# Editing an antibody against a cupredoxin-like domain

The target is an EfeO-type cupredoxin-like domain-containing protein from Alphaproteobacteria: MSVVALAVVLAAAGSARADLSSTIRIVLQKGRHYDPTNLFLRRGDTITLVNGDDSAVHHAFIEADRFAFDAGDQEPGKQATLTLKEPGDFIIQCGIHPKMKLTLHVQ

The starting binder is an antibody Fv: VH: QVQLQESGAGLVKPSETLSLTCGVAGGSISGYTWSWIRQPPGKGLEWIGEIRSRRTVSYNPSLKSRVTISVDTSKSQFSLKLSSVTAADTAVYYCARLDELPEDGIGFAYWGQGTLVTVSS VL: DIQMTQSPSILSASVGDRVTITCRASQSIDDDLAWYQQKPGKAPTLVIYDASKLHSGVPSRFSGTESGTEFTLTISSLQPDDFATYYCQQLNNIPRTFGQGTKLEIK

The two are predicted to dock like this:
């Protein structure tokens, strides 16, 4: 069973209303896009990035003054996790697809 | 204006390591994606791999077991090492920058002049 | 790997001709297609990015189009400076593969 199927179910539950489940934050990477493109979080929340493409490789990263994150090359189906410990706005980019961006709003 | 220049030995013996450096002048090395691309004499272009700020790398799967790309921000340089070379690795080697272009475009707009590396005894 | 099939391999033409070079991707690459011109002994130079966008300083006689996975480079009225080898490259996924090249020769 693909991780993409699980991520889709959880994302749908979260998009209807700000669900306060801090342990379930799925971000899908597919077709040169992050889904969602904006995510509202609190310090201590963890997100899971899932490469939902059949063949494309992704490479999520953040370079910010106060921390860095780099998921490495993410083959199809690969997951990566990130726990947000600093408040602020951060942009997740893709090392392979410069047009891909997700803004994290961390309270 | 950014300028790229390859340097390194032009002759490498079989089974040894090919080592090249790309010097970057007239701009920052941080915050950009830097690539190595090669062209065997009389043949087409092959993307080898790339590195961005903070040493994030991606390699051509066909070369991944033999290739290392690294960056030295203090020297404004990035480098290529290709181990266990054979005659098939004889090529002109280019360094290049992957640019973000108008209207969210991407492309290799800046290239070094290229340097021929010959693998021979 | 995404294969880029370029045609023709060699194109003979005269100054003033309208010429078209075709590149076909083995799968969808959206508009992540660049065209390069290369003269003997020189590095490639960027002509078109995002399938159809003209790079700064490139003459307006160059244009690019896309239909599905088929991409074309057109030179509307060939000039002496345009005799060169042309390469397409996909930038949608790694490895960032090139077409085999089209040598444009004087007839």
């Amino acid at each position: 069973m693909s991780v993409v199927a699980l991520a889709v179910v959880l994302a749908a539950a979260g998009s209807a209303r700000a669900d306060l489940s801090s342990t379930i934050r799925i971000v899908l990477q597919k077709g040169r896009h992050y889904d969602p493109t904006n995510l509202f979080l609190r310090r201590g929340d963890t997100i899971t990035l899932v490469n939902g493409d059949d063949s494309a490789v992704h490479h999520a990263f953040i370079e910010a003054d106060r921390f860095a994150f780099d998921a490495g090359d993410q083959e199809p189906g690969k997951q990566a996790t990130l726990t947000l410990k600093e408040p602020g706005d951060f942009i997740i980019q893709c090392g392979i697809h410069p047009k891909m961006k997700l803004t994290l709003h961390v309270q | 204006q950014v300028q790229l220049q390859e340097s390194g030995a032009g002759l490498v013996k079989p089974s040894e390591t090919l080592s090249l450096t790309c010097g970057v002048a007239g701009g920052s090395i941080s915050g950009y994606t830097w690539s190595w691309i090669r062209q065997p004499p009389g043949k087409g272009l092959e993307w080898i791999g790339e590195i961005r700020s903070r040493r994030t790398v991606s390699y051509n799967p066909s070369l991944k077991s033999r290739v290392t790309i690294s960056v030295d921000t203090s020297k404004s340089q990035f480098s290529l090492k290709l181990s266990s070379v054979t005659a098939a690795d004889t090529a002109v080697y280019y360094c290049a920058r992957l640019d973000e272009l108008p209207e969210d475009g991407i492309g290799f707009a800046y290239w070094g002049q290229g340097t021929l590396v010959t693998v021979s005894s | 790997d995404i294969q880029m099939t370029q045609s023709p391999s060699i194109l003979s033409a005269s100054v003033g001709d309208r010429v078209t070079i075709t590149c076909r991707a083995s799968q969808s690459i959206d508009d992540d297609l660049a065209w390069y011109q290369q003269k003997p002994g020189k590095a490639p130079t960027l002509v078109i990015y995002d399938a159809s966008k003209l790079h700064s300083g490139v003459p307006s006689r160059f244009s690019g189009t896309e239909s599905g996975t088929e991409f074309t480079l057109t030179i509307s009225s060939l000039q002496p400076d345009d005799f060169a080898t042309y390469y397409c490259q996909q930038l949608n996924n790694i490895p960032r593969t090139f077409g085999q090249g089209t040598k444009l020769e004087i007839k």

Binder residues carry the prefix VH or VL, and all others belong to the target. Numbering runs sequentially along each chain, without an antibody scheme.

The site spans strands and loops. VH CDR-H2 faces H59, F61 and the acidic E63 and D70. VL aspartates meet the basic R32 and K99, while the two CDR3 loops reach the stretch around I96 and P98. All structures and binding effects here come from computation, not experiment.

## 1. VL D30E and VL D50N

What happens when VL D30E lengthens one acid and VL D50N neutralizes another? Computed binding stays about level, and neither edit is kept. VL E30 retains the salt bridge to R32 but no longer lies against it. VL N50 gives up the salt bridge to K99 and only grazes R32.

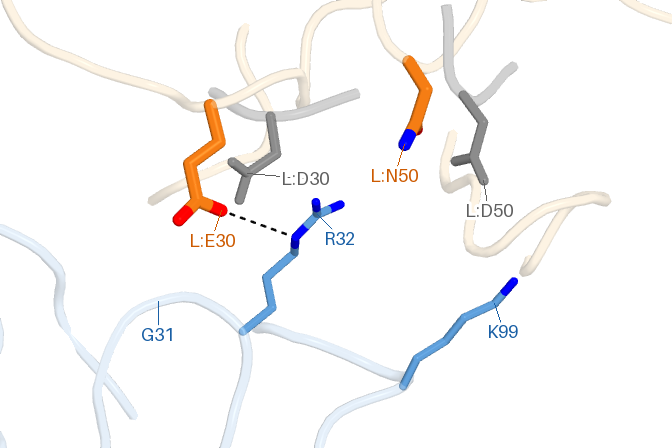
VL D30E and VL D50N appear near R32 and K99, with old side chains gray, new ones orange and target residues blue. These views use one predicted model apiece and draw its polar contacts as dashes; the text follows the consensus of the predictions, so the two can differ.

## 2. VL I94V

Does trimming one carbon with VL I94V matter? The modelled interaction hardly changes, so the starting design stands. Isoleucine rests against V57 and I96, whereas valine reaches only I96. The hydrogen bond from VH S58 to D73 also disappears, suggesting that neither lost contact is essential.

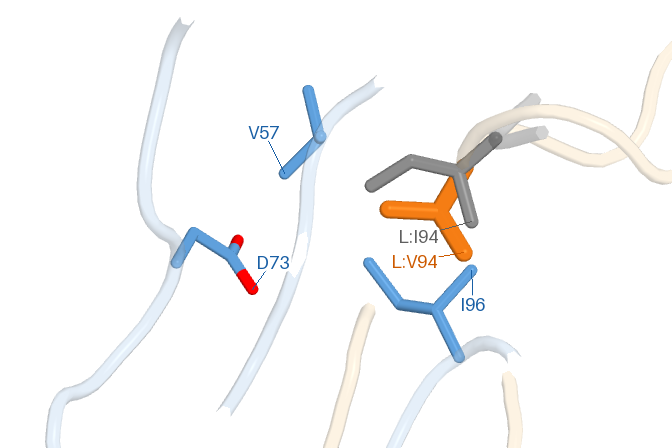
VL I94V is shown with V57, D73 and I96.

## 3. VH T56N and VL D32E

How about pairing VH T56N with VL D32E? This variant is expected to bind much as before and is set aside. Threonine's packing against H59 and hydrogen bond to D70 fade to glancing contacts, and VL E32 holds neither of aspartate's salt bridges to R32 and K99. The contacts do not explain why these losses cost so little.

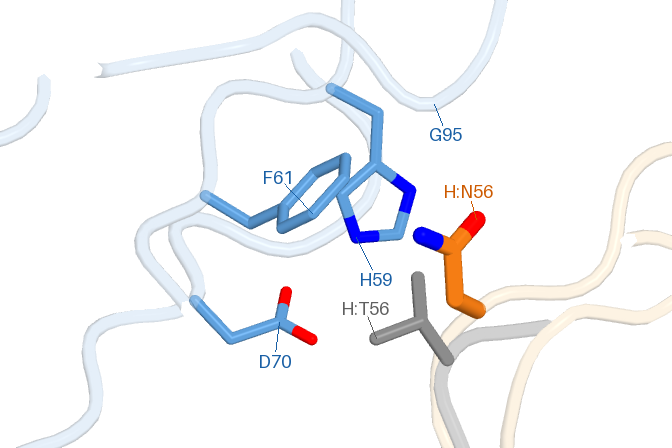
VH T56N sits among H59, F61, D70 and G95.

## 4. VH T56I

What if VH T56I makes that CDR-H2 position nonpolar? Computed binding goes up, making this the best design so far. Isoleucine sacrifices the hydrogen bond to D70 but extends the packing from H59 to F61 and G95. Nearby, VH R52 gains a hydrogen bond to the C94 backbone, and VH R55 forms a salt bridge with D70. The rings of this patch plausibly suit a hydrocarbon better than a small polar group.

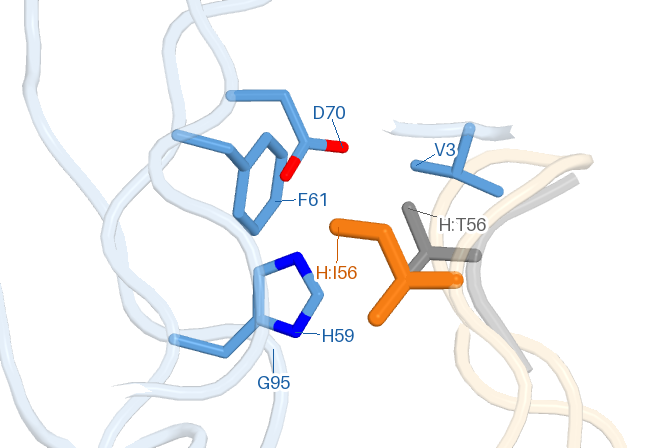
VH T56I is drawn near H59, F61, D70 and G95, with the old binder laid onto the new pose.

## 5. VH S58F

Is there room for an aromatic ring, through VH S58F? The modelled interaction gets stronger, and the edit is carried forward. Serine only brushes I96, while phenylalanine settles against H59, G95 and I96, probably burying more surface. VH R52 also rearranges, leaving Q93, C94 and G95 for a salt bridge with E63.

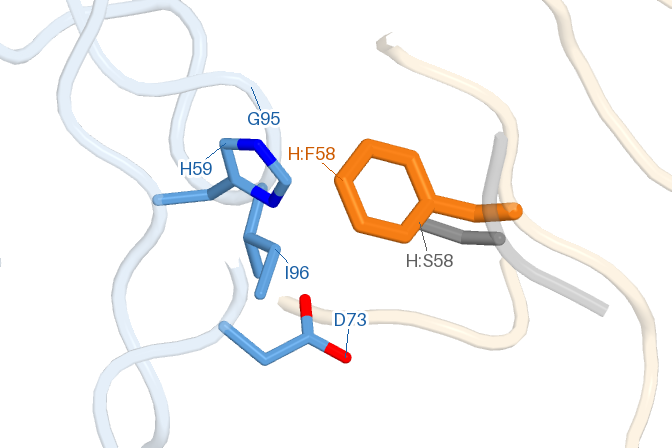
VH S58F is shown with H59, D73, G95 and I96.

## 6. VH R52N

What does VH R52N do by swapping that arginine for a short amide? It is expected to hurt, so arginine stays. Packing against F61 and E63 and the salt bridge to E63 give way to faint contact with F61 and G95. VH R55 also loses D70, and new contacts from VH S53 and VH R54 apparently fail to compensate.

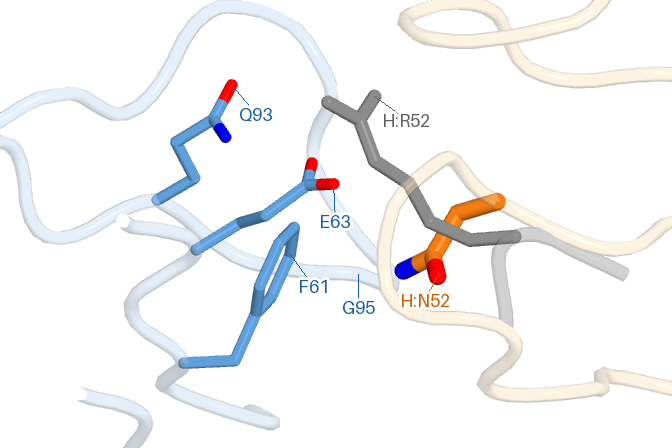
VH R52N appears beside F61, E63, Q93 and G95.

## 7. VL N92Q

Does a longer amide in CDR-L3, VL N92Q, change things? Computed binding holds roughly steady, and the edit is dropped. Asparagine's hydrogen bond to R32 is exchanged for one to S55, packing against A56 and a backbone hydrogen bond to H97. With VH contacts also reshuffling, gains and losses may cancel.

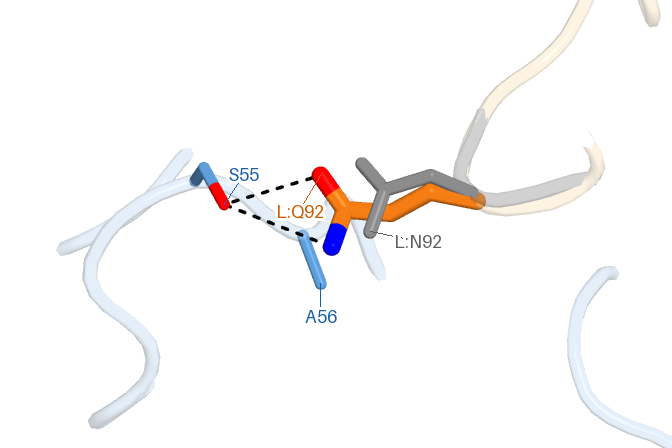
VL N92Q is drawn with S55 and A56, with the old binder overlaid on the new pose.

## 8. VL N92E

And a charge at the same place, VL N92E? The modelled interaction is about as strong as before, so asparagine remains. Glutamate lies against R32 and turns the hydrogen bond into a salt bridge. With the CDR-L1 acids already near R32, another may add little.

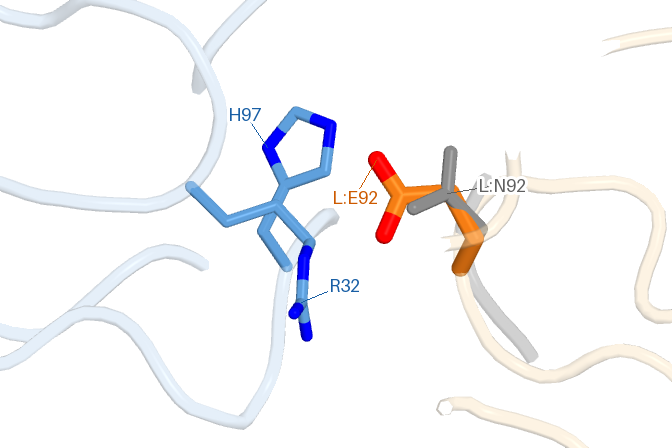
VL N92E appears with R32 and H97.

## 9. VH F58S and VL D30E

What follows from restoring serine with VH F58S while introducing VL D30E? Computed binding rises, and this variant becomes the best design so far. VL E30 keeps the packing and salt bridge at R32 and also reaches H33, touching it and forming a hydrogen bond. The phenylalanine's packing is lost, but VH R52 returns from E63 to Q93, C94 and G95.

This design differs from variant 4 only by VL D30E, which points to a benefit from the longer acid. Whether removing the ring helps on its own is untested.

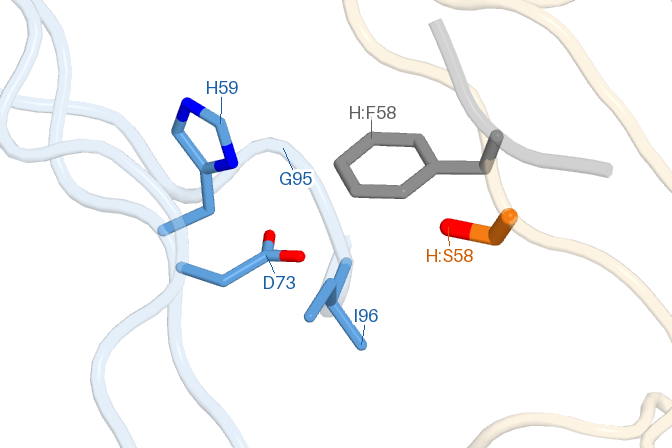
VH F58S is shown among H59, D73, G95 and I96.

## 10. VL D50L

How does a hydrophobic side chain fare in CDR-L2, with VL D50L? The modelled interaction gets far weaker, and the edit is discarded. Aspartate's salt bridge to K99 vanishes, leucine finds no lasting partner, and the pose shifts, costing CDR-H2 contacts. Lost charge may not be the whole reason: variant 1 tolerates asparagine here, albeit in another background, so polarity or shape may also count.

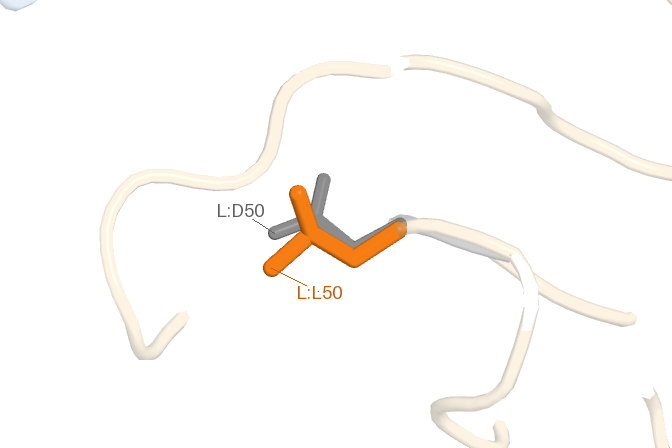
VL D50L is shown with the old binder laid onto the new pose and no target residue near enough to draw.

## 11. VH S58T and VL E30D

What do two conservative edits, VH S58T and VL E30D, add up to? Computed binding falls steeply, and both are rejected. Threonine meets I96 more closely than serine does, while the shortened acid holds R32 but lets go of H33. VH R52 loses C94 and G95, and VH R55 loses D70. The drop fits a role for H33, though it cannot be assigned to either edit alone.

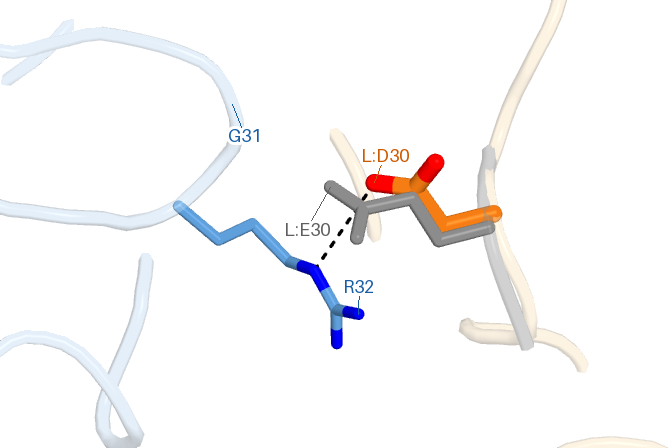
VL E30D appears near G31 and R32, with the old binder overlaid on the new pose.

## 12. VH R52Y

Can a ring stand in for arginine, as in VH R52Y? The swap is expected to hurt and is not adopted. Tyrosine still leans on F61 but lacks arginine's contact with G95 and its hydrogen bonds to Q93 and the C94 backbone. Bulk alone seems insufficient here.

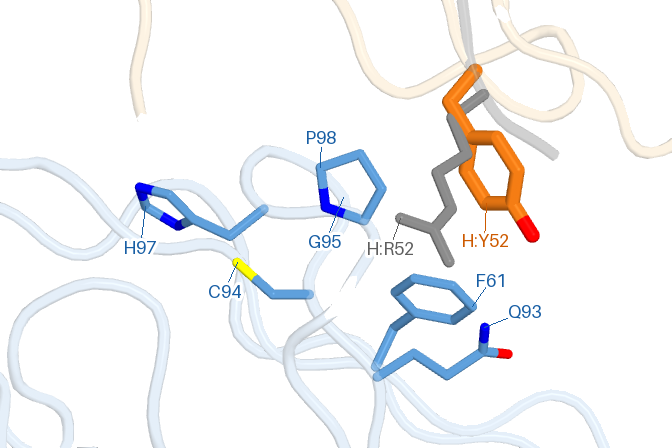
VH R52Y is shown with F61, Q93, C94 and G95.

## 13. VH S53R

What about an extra positive charge facing the target's acids, VH S53R? Computed binding goes down, so serine stays. Its hydrogen bond to E63 is replaced by salt bridges to E63 and D70 and packing against F61. However, the pose moves, and VH R52 trades Q93, C94 and G95 for H59, D73 and I96. That displacement may outweigh the new charge pairs.

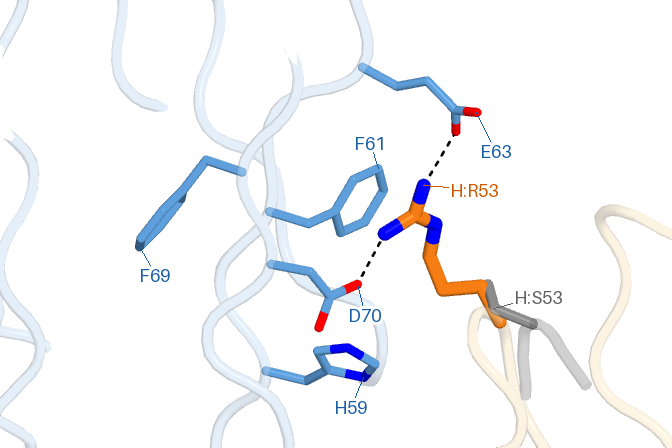
VH S53R is drawn near F61, E63 and D70, with the old binder laid onto the new pose.

## 14. VH S53F

What does uncharged bulk do there, with VH S53F? The modelled interaction weakens greatly, leaving the best design so far unchanged. The ring presses against F61, E63 and Q93 but cannot supply serine's hydrogen bond, and both VH R52 and VH I56 lose G95. It probably crowds its neighbours and covers the charge of E63 without offering a polar partner.

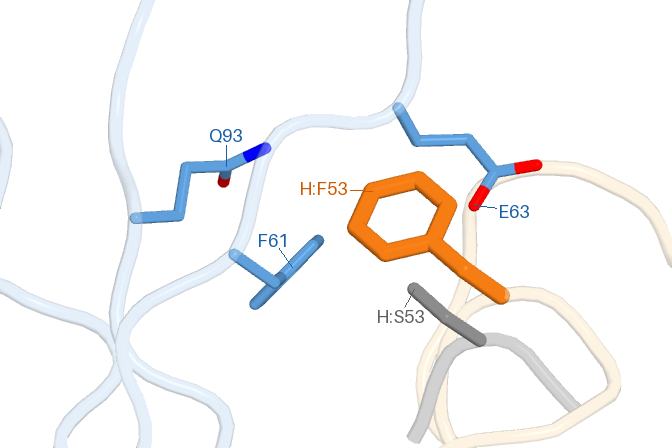
VH S53F sits beside F61, E63 and Q93.

## 15. VH R52Q

How does a flexible, neutral hydrogen-bond donor compare with arginine, in VH R52Q? Computed binding declines, and arginine is retained. Glutamine keeps F61 but misses Q93, C94 and G95, and VH I56 slips off G95 too. Like asparagine and tyrosine, it seems to lack the needed combination of reach, charge and donor groups.

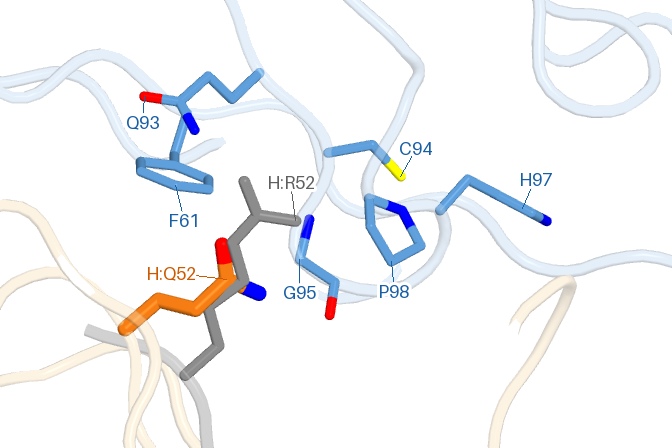
VH R52Q appears with F61, Q93, C94 and G95.

## What this target wants

The best design overall is variant 9: VH: QVQLQESGAGLVKPSETLSLTCGVAGGSISGYTWSWIRQPPGKGLEWIGEIRSRRIVSYNPSLKSRVTISVDTSKSQFSLKLSSVTAADTAVYYCARLDELPEDGIGFAYWGQGTLVTVSS VL: DIQMTQSPSILSASVGDRVTITCRASQSIEDDLAWYQQKPGKAPTLVIYDASKLHSGVPSRFSGTESGTEFTLTISSLQPDDFATYYCQQLNNIPRTFGQGTKLEIK

It differs from the start only by VH T56I and VL D30E. Its predicted binding is far stronger, and its interface is modelled with confidence.

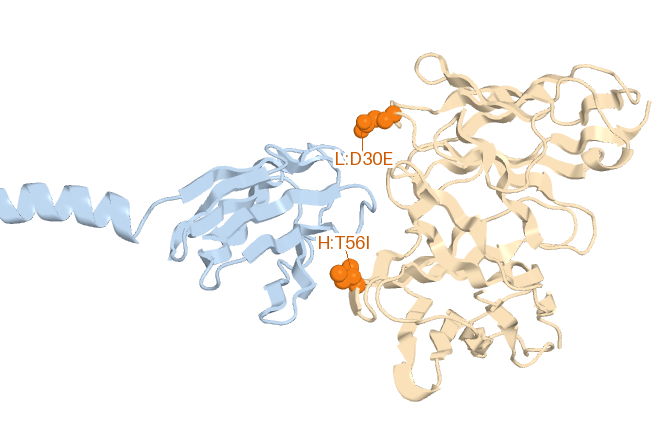
The final complex shows the target in pale blue, the binder in pale orange and side chains that differ from the start as orange spheres.

In CDR-H2, the predictions favor nonpolar VH I56 against H59, F61 and G95, and long VH R52 reaching Q93 and the C94 backbone. Small, polar VH S53 bonds to E63, while VH R55 pairs with E63 and D70.

On the basic side, they favor acids: VL E30 spanning R32 and H33, and VL D50 facing K99. VL D31 and VL D32 also bridge to R32 and K99, though neither is tested alone. Around I96 and P98, nonpolar contact comes from VH L98, VH I106 and VL I94, where valine is tolerated.

The predictions argue against replacing VH R52, putting bulky residues at VH S53, making VL D50 hydrophobic, or combining VH S58T with VL E30D. A new contact is worth judging by what its neighbours lose, since even added salt bridges can come with weaker computed binding.